# Substitutions in a minibinder for a manganese transport regulator

The target is the manganese transport regulator from Bacillota.

Target sequence: MEKKKGFYTLKGYQKGEPESMTASMEDYLEMICRLLLSEEVVRVSQLALMLHVQPSSASKMVKNLKDDGYLLSERYGYIRLTDKGKHAGDYLLFRHDILNRFLCLINQSEDELEQVEKIEHFINKETVYNIEKFLEQHEK

Starting binder sequence: GEPFDPDLYEARAREIARRAREDPEAARRAHRAMLAYVGDDPIGQYLVAFFQDLVQNGADEESLKDALADVLDRIPPGERMEFLRELLQ

Predicted starting complex, target first:
């Protein structure tokens, strides 16, 4: 059956699909990757501060990311990315950059970061790569 | 002072976290000591509040141990052993 026949809400479209990373998991992983660009180490307290979340929420999410194989614990409360975590995080940073460049191109603006934060979790990987190809043809 | 031993600090931090999780009086002593040793340091005060929120919300021992490590980093190195000793009495 073609998906074009029905029109559903978001919940309708999500039925039957296994859940991957949630938007919240992506925000944490993206923040960890960004912090590691300028810091040698990352701790849960930094994530809570930067993401504006409660300590217990950050602690639980970091545990979930560790359980899912994205993070490892080190001594003194330090967090590291696994290879899985780094690959996922690199994609998230790439997606963020591609969407910002795309919106800047079509809006003739210099940054669209707030809008990107609002939508990026809902743009699938194939669309991001197609946007990249579009940008290569039109940013010349 | 004593040579730095990562395993000793890890073990002491874990024991303090365990006690704070299981014994409300130990948690209160830890909170008081943390505030005293970080003083007026705004980052230290945030980290003490971070630890306390985890205690109040029943965080596991590992989470508390990690949060304690954050607080320790805000305590002057020469005072860290006395701080740990005070909490392990």
């Amino acid at each position: 059956m073609e998906k074009k026949k029905g029109f559903y809400t978001l919940k309708g479209y999500q039925k039957g699909e296994p859940e991957s990373m949630t938007a919240s998991m992506e925000d944490y992983l993206e923040m960890i990757c960004r912090l590691l660009l300028s810091e040698e180490v990352v701790r849960v307290s930094q994530l809570a501060l930067m993401l504006h979340v409660q300590p217990s929420s950050a602690s639980k999410m970091v545990k979930n990311l560790k359980d899912d194989g994205y993070l490892l614990s080190e001594r003194y409360g330090y967090i590291r990315l696994t290879d899985k975590g780094k690959h996922a995080g690199d994609y998230l940073l790439f997606r963020h950059d591609i969407l910002n460049r795309f919106l800047c191109l079509i809006n003739q603006s210099e940054d669209e970061l707030e809008q990107v934060e609002k939508i990026e979790h809902f743009i699938n990987k194939e669309t991001v790569y197609n946007i990249e190809k579009f940008l290569e043809q039109h940013e010349k | 002072g004593e040579p730095f031993d990562p395993d000793l600090y890890e073990a002491r931090a874990r024991e303090i976290a365990r006690r704070a999780r299981e014994d409300p009086e130990a948690a209160r002593r830890a909170h008081r000591a943390m505030l005293a040793y970080v003083g007026d340091d705004p980052i230290g005060q945030y980290l003490v509040a971070f630890f306390q929120d985890l205690v109040q919300n029943g965080a596991d021992e590992e989470s508390l141990k990690d949060a304690l490590a954050d607080v320790l980093d805000r305590i002057p190195p020469g005072e860290r052993m006395e701080f740990l000793r005070e909490l392990l009495q």

All structures and binding outcomes here are computed predictions, and none has been measured.

## Trial 1: L54M and N57E

In the binder's third helix, L54 packs against target P55 and S56, and N57 against S56. With both replaced, the design ranks worse than the starting sequence. M54 touches P55 and S59, E57 stays on S56, and binder D53 loses its hydrogen bond to the S56 backbone. Either longer side chain may disturb the fit.

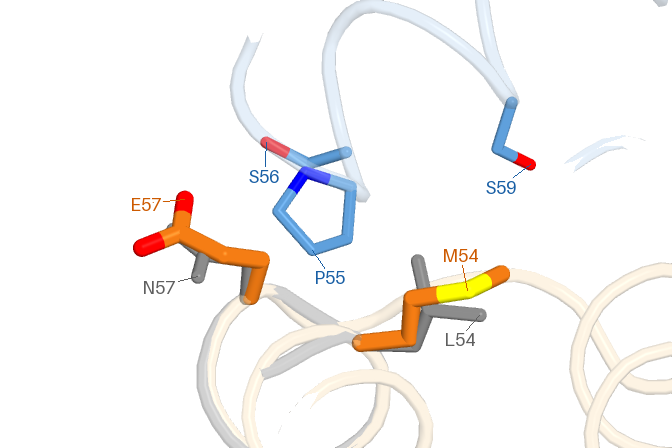
L54M and N57E near target P55, S56 and S59, with old side chains gray, new ones orange and target residues blue. Here and below, any dashes link polar atoms that lie close in one sampled model; the discussion ignores those that don't recur across predictions.

## Trial 2: D53E

Binder D53, also in helix 3, rests on target P55 and hydrogen-bonds to the S56 backbone. Glutamate ranks better, and this variant becomes the parent sequence. E53 keeps both contacts and adds packing and a second hydrogen bond with S56, while binder Y9 meets target Y76. The extra methylene probably brings the carboxylate within better reach of the serine.

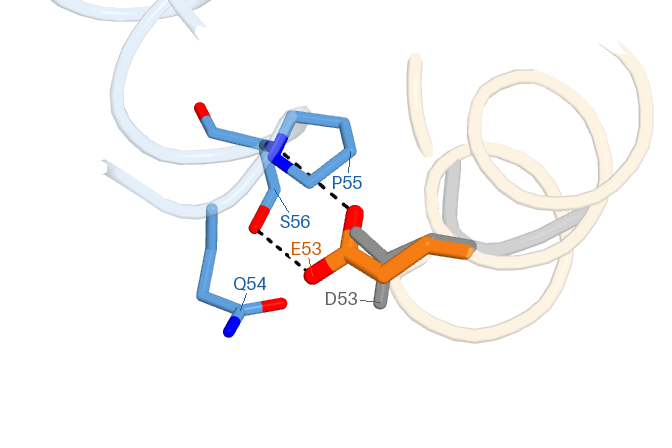
D53E beside target Q54, P55 and S56.

## Trial 3: F50M

The ring of binder F50 lies against target V44, S45, A48 and P55. With methionine, the design ranks far worse. M50 reaches only S45 and P55, and binder Y46 loses its hydrogen bond to the S45 backbone. A thin, flexible chain apparently cannot cover this largely nonpolar patch as a broad ring does.

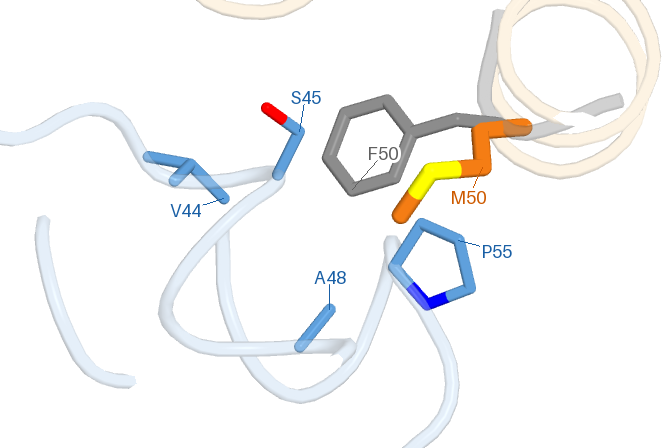
F50M with target V44, S45, A48 and P55.

## Trial 4: E53N and N57A

Both positions face target S56: binder E53 hydrogen-bonds to it twice and also touches P55, while N57 packs against it. The variant ranks worse. N53 retains only the P55 contact, and A57 scarcely reaches S56. Shortening both side chains likely leaves the serine poorly engaged.

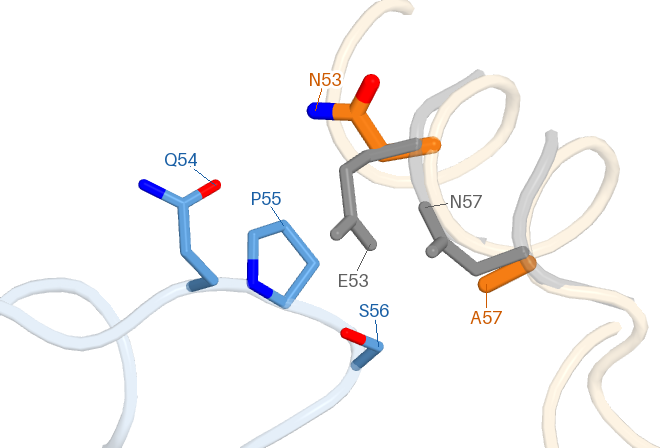
E53N and N57A near target Q54, P55 and S56.

## Trial 5: L54A and D66N

Binder L54 covers target P55 and S56, and D66, in helix 4, sits against target G77. Together the substitutions rank far worse. A54 has no lasting contact, whereas N66 remains on G77, and binder E10 picks up target R75. Lost leucine packing is the likelier cause, although this pair cannot establish that.

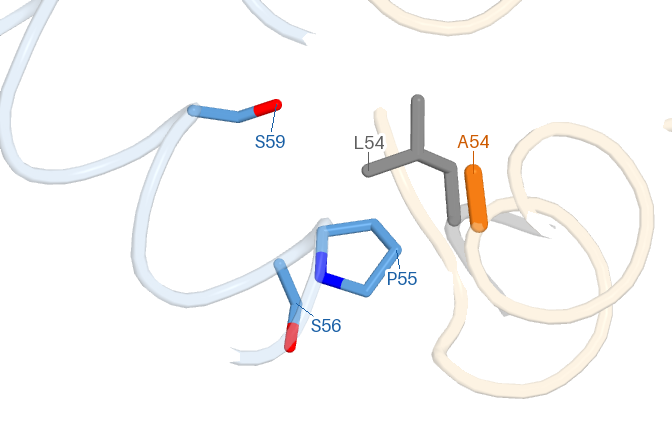
L54A with target P55, S56 and S59.

## Trial 6: E53Q and L54M

These adjacent binder residues both pack on target P55 and S56, with E53 adding its hydrogen bonds. The result ranks far worse, and the binder can no longer be placed reliably on the target. Glutamine keeps glutamate's length without its charge, and methionine lacks leucine's branch; either difference could matter.

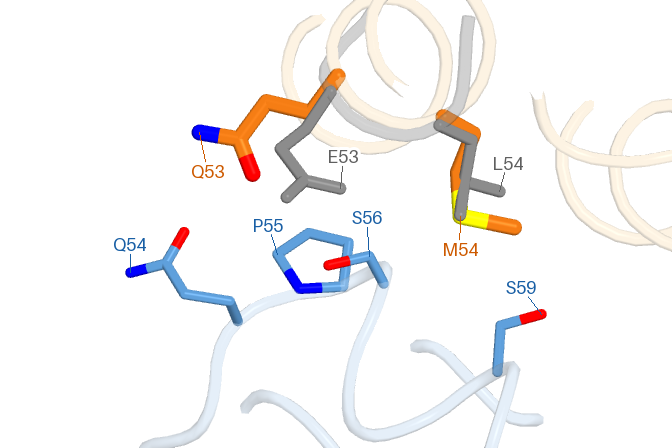
E53Q and L54M near target Q54, P55, S56 and S59.

## Trial 7: L8K and A69F

Binder L8, in helix 1, has no persistent target contact, while A69, in helix 4, touches target Y76. This pair ranks better and joins E53 in the parent sequence.

K8 stays off the target, and F69 packs on Y76. Binder P6 and D7 gain packing and a hydrogen bond, respectively, with that tyrosine, and Y46 gains packing on target S45. Binder Y9 leaves Y76, and D70 stops packing on target R43. A larger aromatic surface against Y76 plausibly explains the gain, though K8 may contribute.

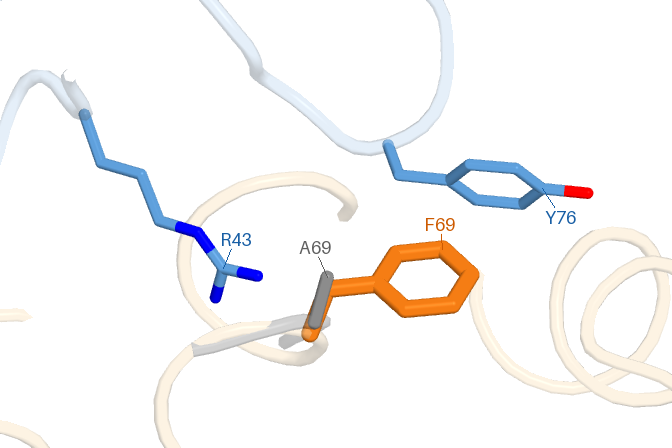
A69F beside target R43 and Y76.

## Trial 8: Y46M and S63L

Binder Y46, in helix 3, packs on target S45 and L49 and hydrogen-bonds to their backbone. Binder S63, in helix 4, hydrogen-bonds to target S59. The design ranks far worse, with no dependable binding arrangement. Both substitutions remove a hydroxyl, so lost hydrogen bonding is a reasonable explanation, though altered shape could also count.

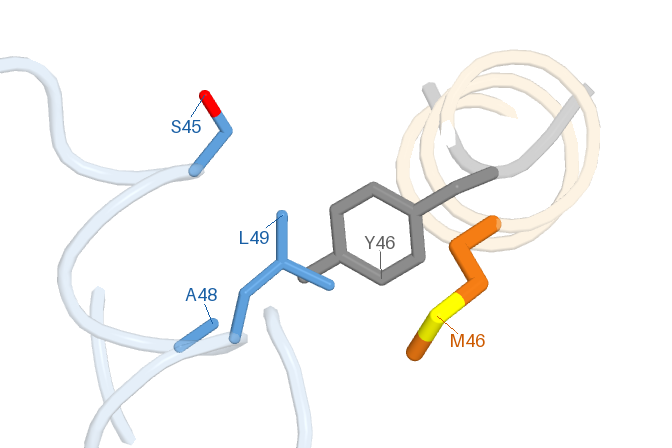
Y46M with target S45, A48 and L49.

## Trial 9: L47I and D73N

Binder L47, in helix 3, grazes target S45, and D73, in helix 4, forms a salt bridge with target R43. The pair ranks worse. Neither new residue holds a contact, and binder E53 stops packing on S56. The salt bridge need not be responsible, since a β-branched isoleucine could unsettle helix 3.

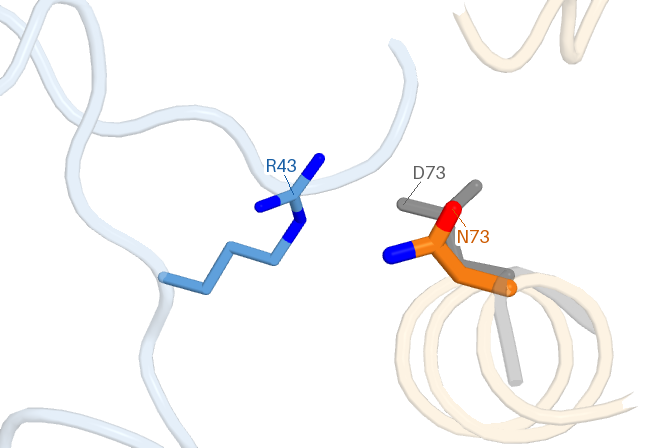
D73N beside target R43.

## Trial 10: N57L

Binder N57 packs against target S56. Leucine ranks far worse, leaving the binder's placement uncertain. The two side chains are of similar size, so the result suggests that a polar amide suits the surroundings of this serine better than a hydrocarbon.

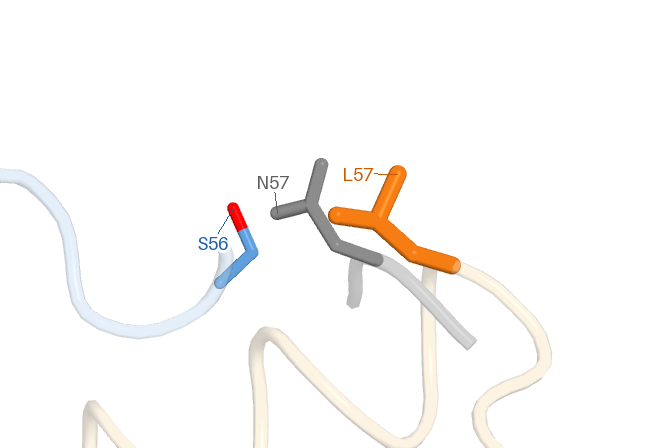
N57L beside target S56.

## Trial 11: E10Y and D66P

Binder E10, in helix 1, brushes target R75 and Y76, while D66 packs on target G77 and hydrogen-bonds to its backbone. This variant ranks far worse and yields no convincing complex. Proline lacks a backbone NH and may distort helix 4, and the bulky new tyrosine could crowd the target loop.

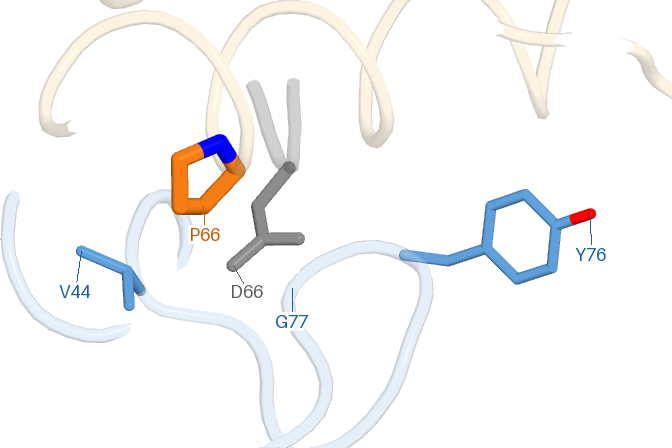
D66P with target V44, Y76 and G77.

## Trial 12: G1S and D66N

G1, at the binder's N-terminus, makes no regular target contact; D66 packs on and hydrogen-bonds to target G77. The design ranks better, and both substitutions enter the parent sequence.

S1 remains out of contact. N66 gives up the hydrogen bond but packs on both Y76 and G77, so a neutral amide may sit more comfortably against this loop, although its effect is not isolated. Its presence here also points toward L54A as the problem in trial 5.

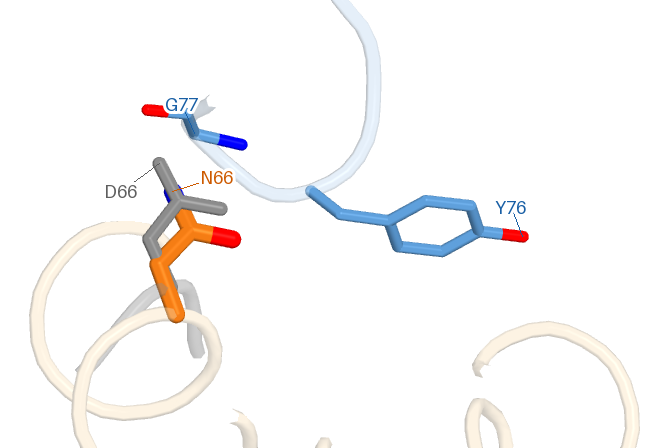
D66N beside target Y76 and G77.

## Trial 13: F4M and E79Q

Neither binder F4, in the N-terminal loop, nor E79, in helix 5, consistently touches the target in the parent sequence. Replacing them ranks worse. The new residues also stay clear, yet binder D7 and E10 lose hydrogen bonds to target Y76, and E10 loses its packing there. The effect seems indirect, perhaps through the position of helix 1.

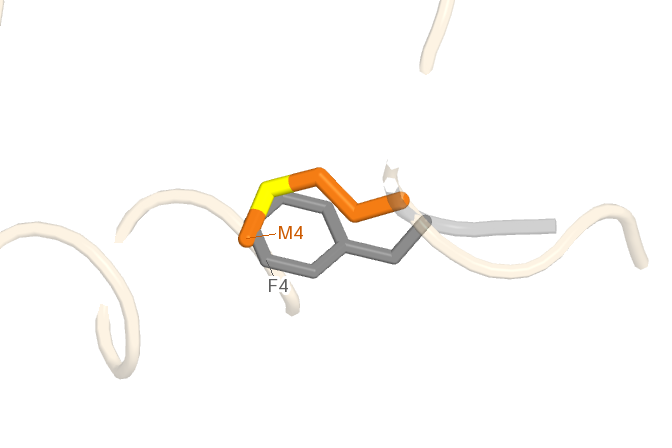
F4M, with no target residue close enough to be drawn.

## Trial 14: F50I and D70T

Binder F50 spans target V44, S45, A48 and P55. Binder D70, in helix 4, makes a salt bridge with R43 and a hydrogen bond to S45. The combination ranks far worse, and no trustworthy pose emerges. Losing the ring may suffice, given trial 3, but threonine also removes the charge that pairs with R43.

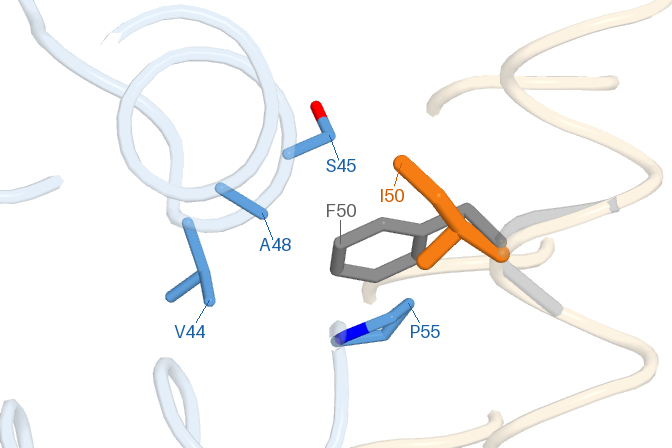
F50I, laid onto the earlier design's pose, with target V44, S45, A48 and P55.

## Trial 15: D73A

Binder D73 forms a salt bridge with target R43. With alanine the design ranks about the same, and the parent sequence is retained. That bridge disappears, as does one between binder D60 and target K63. Both appear to add little, perhaps because water competes for the charges. This makes L47I the stronger suspect in trial 9.

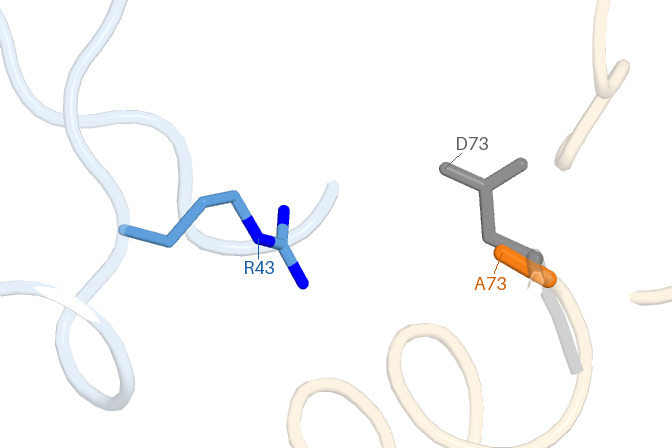
D73A beside target R43.

## Trial 16: L47V and N57D

In the binder's helix 3, L47 lightly touches target S45 and N57 packs on S56. The variant ranks far worse. V47 and D57 only skim those residues, binder E53 loses both hydrogen bonds to S56, and E10 loses its bond to Y76. New contacts from binder K65 to the target R75 backbone and from D70 to R43 do not compensate. D57 may repel E53, one turn away, and valine is a poorer helix former than leucine.

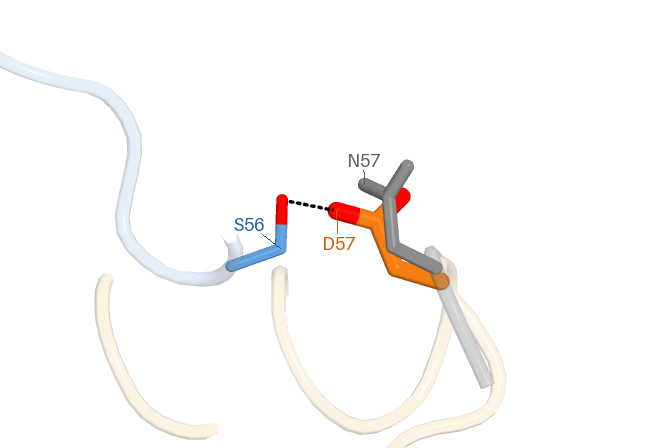
N57D beside target S56.

## Trial 17: F4M

Binder F4, which has no stable target contact, is now replaced alone. The design ranks worse. M4 makes no contact either, and the interface offers no explanation. The result does show that E79Q is not needed to account for a decline in trial 13.

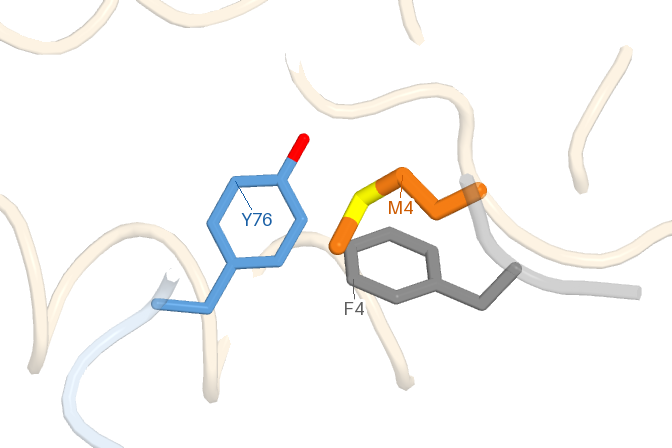
F4M with target Y76.

## Trial 18: F4M and D73A

Binder F4 lies off the target, while D73 pairs with target R43. Combined, these substitutions rank level with the parent sequence, which stays in place. M4 grazes target Y78, A73 makes no contact, and binder N66 gains a backbone hydrogen bond with R43. That bond might offset the cost of F4M, or the cost may depend on context.

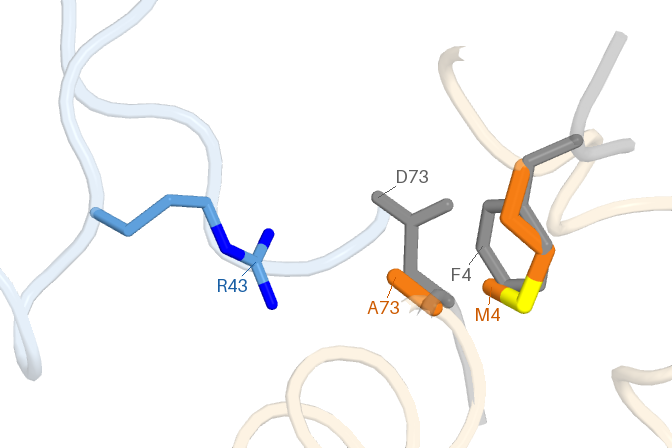
D73A and F4M, with target R43.

## Trial 19: N57D and D73A

Binder N57 rests on target S56, and D73 bridges to R43. This pair ranks worse. D57 packs on and hydrogen-bonds to S56, but binder E53 again loses both of its bonds there. The salt bridges to target R43 from position 73 and to target K63 from binder D60 also go. Since D73A alone changes little, D57 is the probable cause, apparently displacing E53 from the serine.

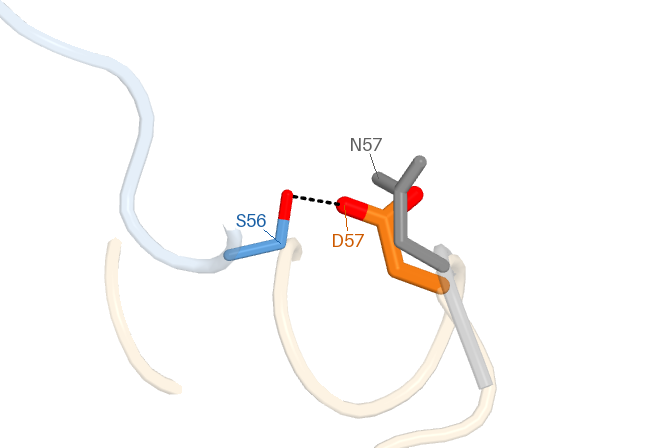
N57D beside target S56.

## What the predictions favor

The best design is the parent sequence from trial 12, carrying G1S, L8K, D53E, D66N and A69F. It ranks far better than the start, and its interface is predicted with confidence.

Final binder sequence: SEPFDPDKYEARAREIARRAREDPEAARRAHRAMLAYVGDDPIGQYLVAFFQELVQNGADEESLKNALFDVLDRIPPGERMEFLRELLQ

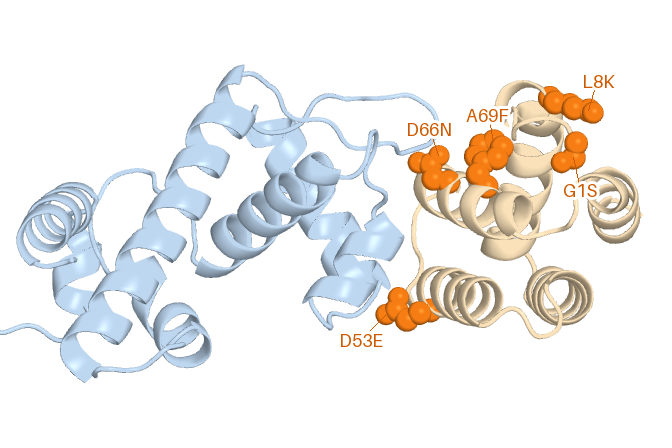
The final complex, with the target pale blue, the binder pale orange and side chains that differ from the start as orange spheres.

The predictions favor a binder whose helix 3 presents an aromatic ring at position 50 to target V44, S45, A48 and P55, with leucine at 54 against P55 and S56. Target S56 is best served by glutamate at binder position 53 and a neutral, polar asparagine at 57.

Target Y76 and G77 form a second site, where the favored design places phenylalanine at 69 and asparagine at 66, supported by binder P6, D7 and E10. Binder Y46, S63 and D70 supply polar contacts to target S45, L49, S59 and R43 and seem worth keeping. The evidence for these positions comes from paired substitutions or modelled contacts. The salt bridge from binder D73 appears dispensable.

The predictions argue against losing the ring at binder position 50 or placing leucine or an acid at 57. More tentatively, they disfavor shortening or neutralizing E53, replacing L54, and putting β-branched residues at 47 or proline at 66.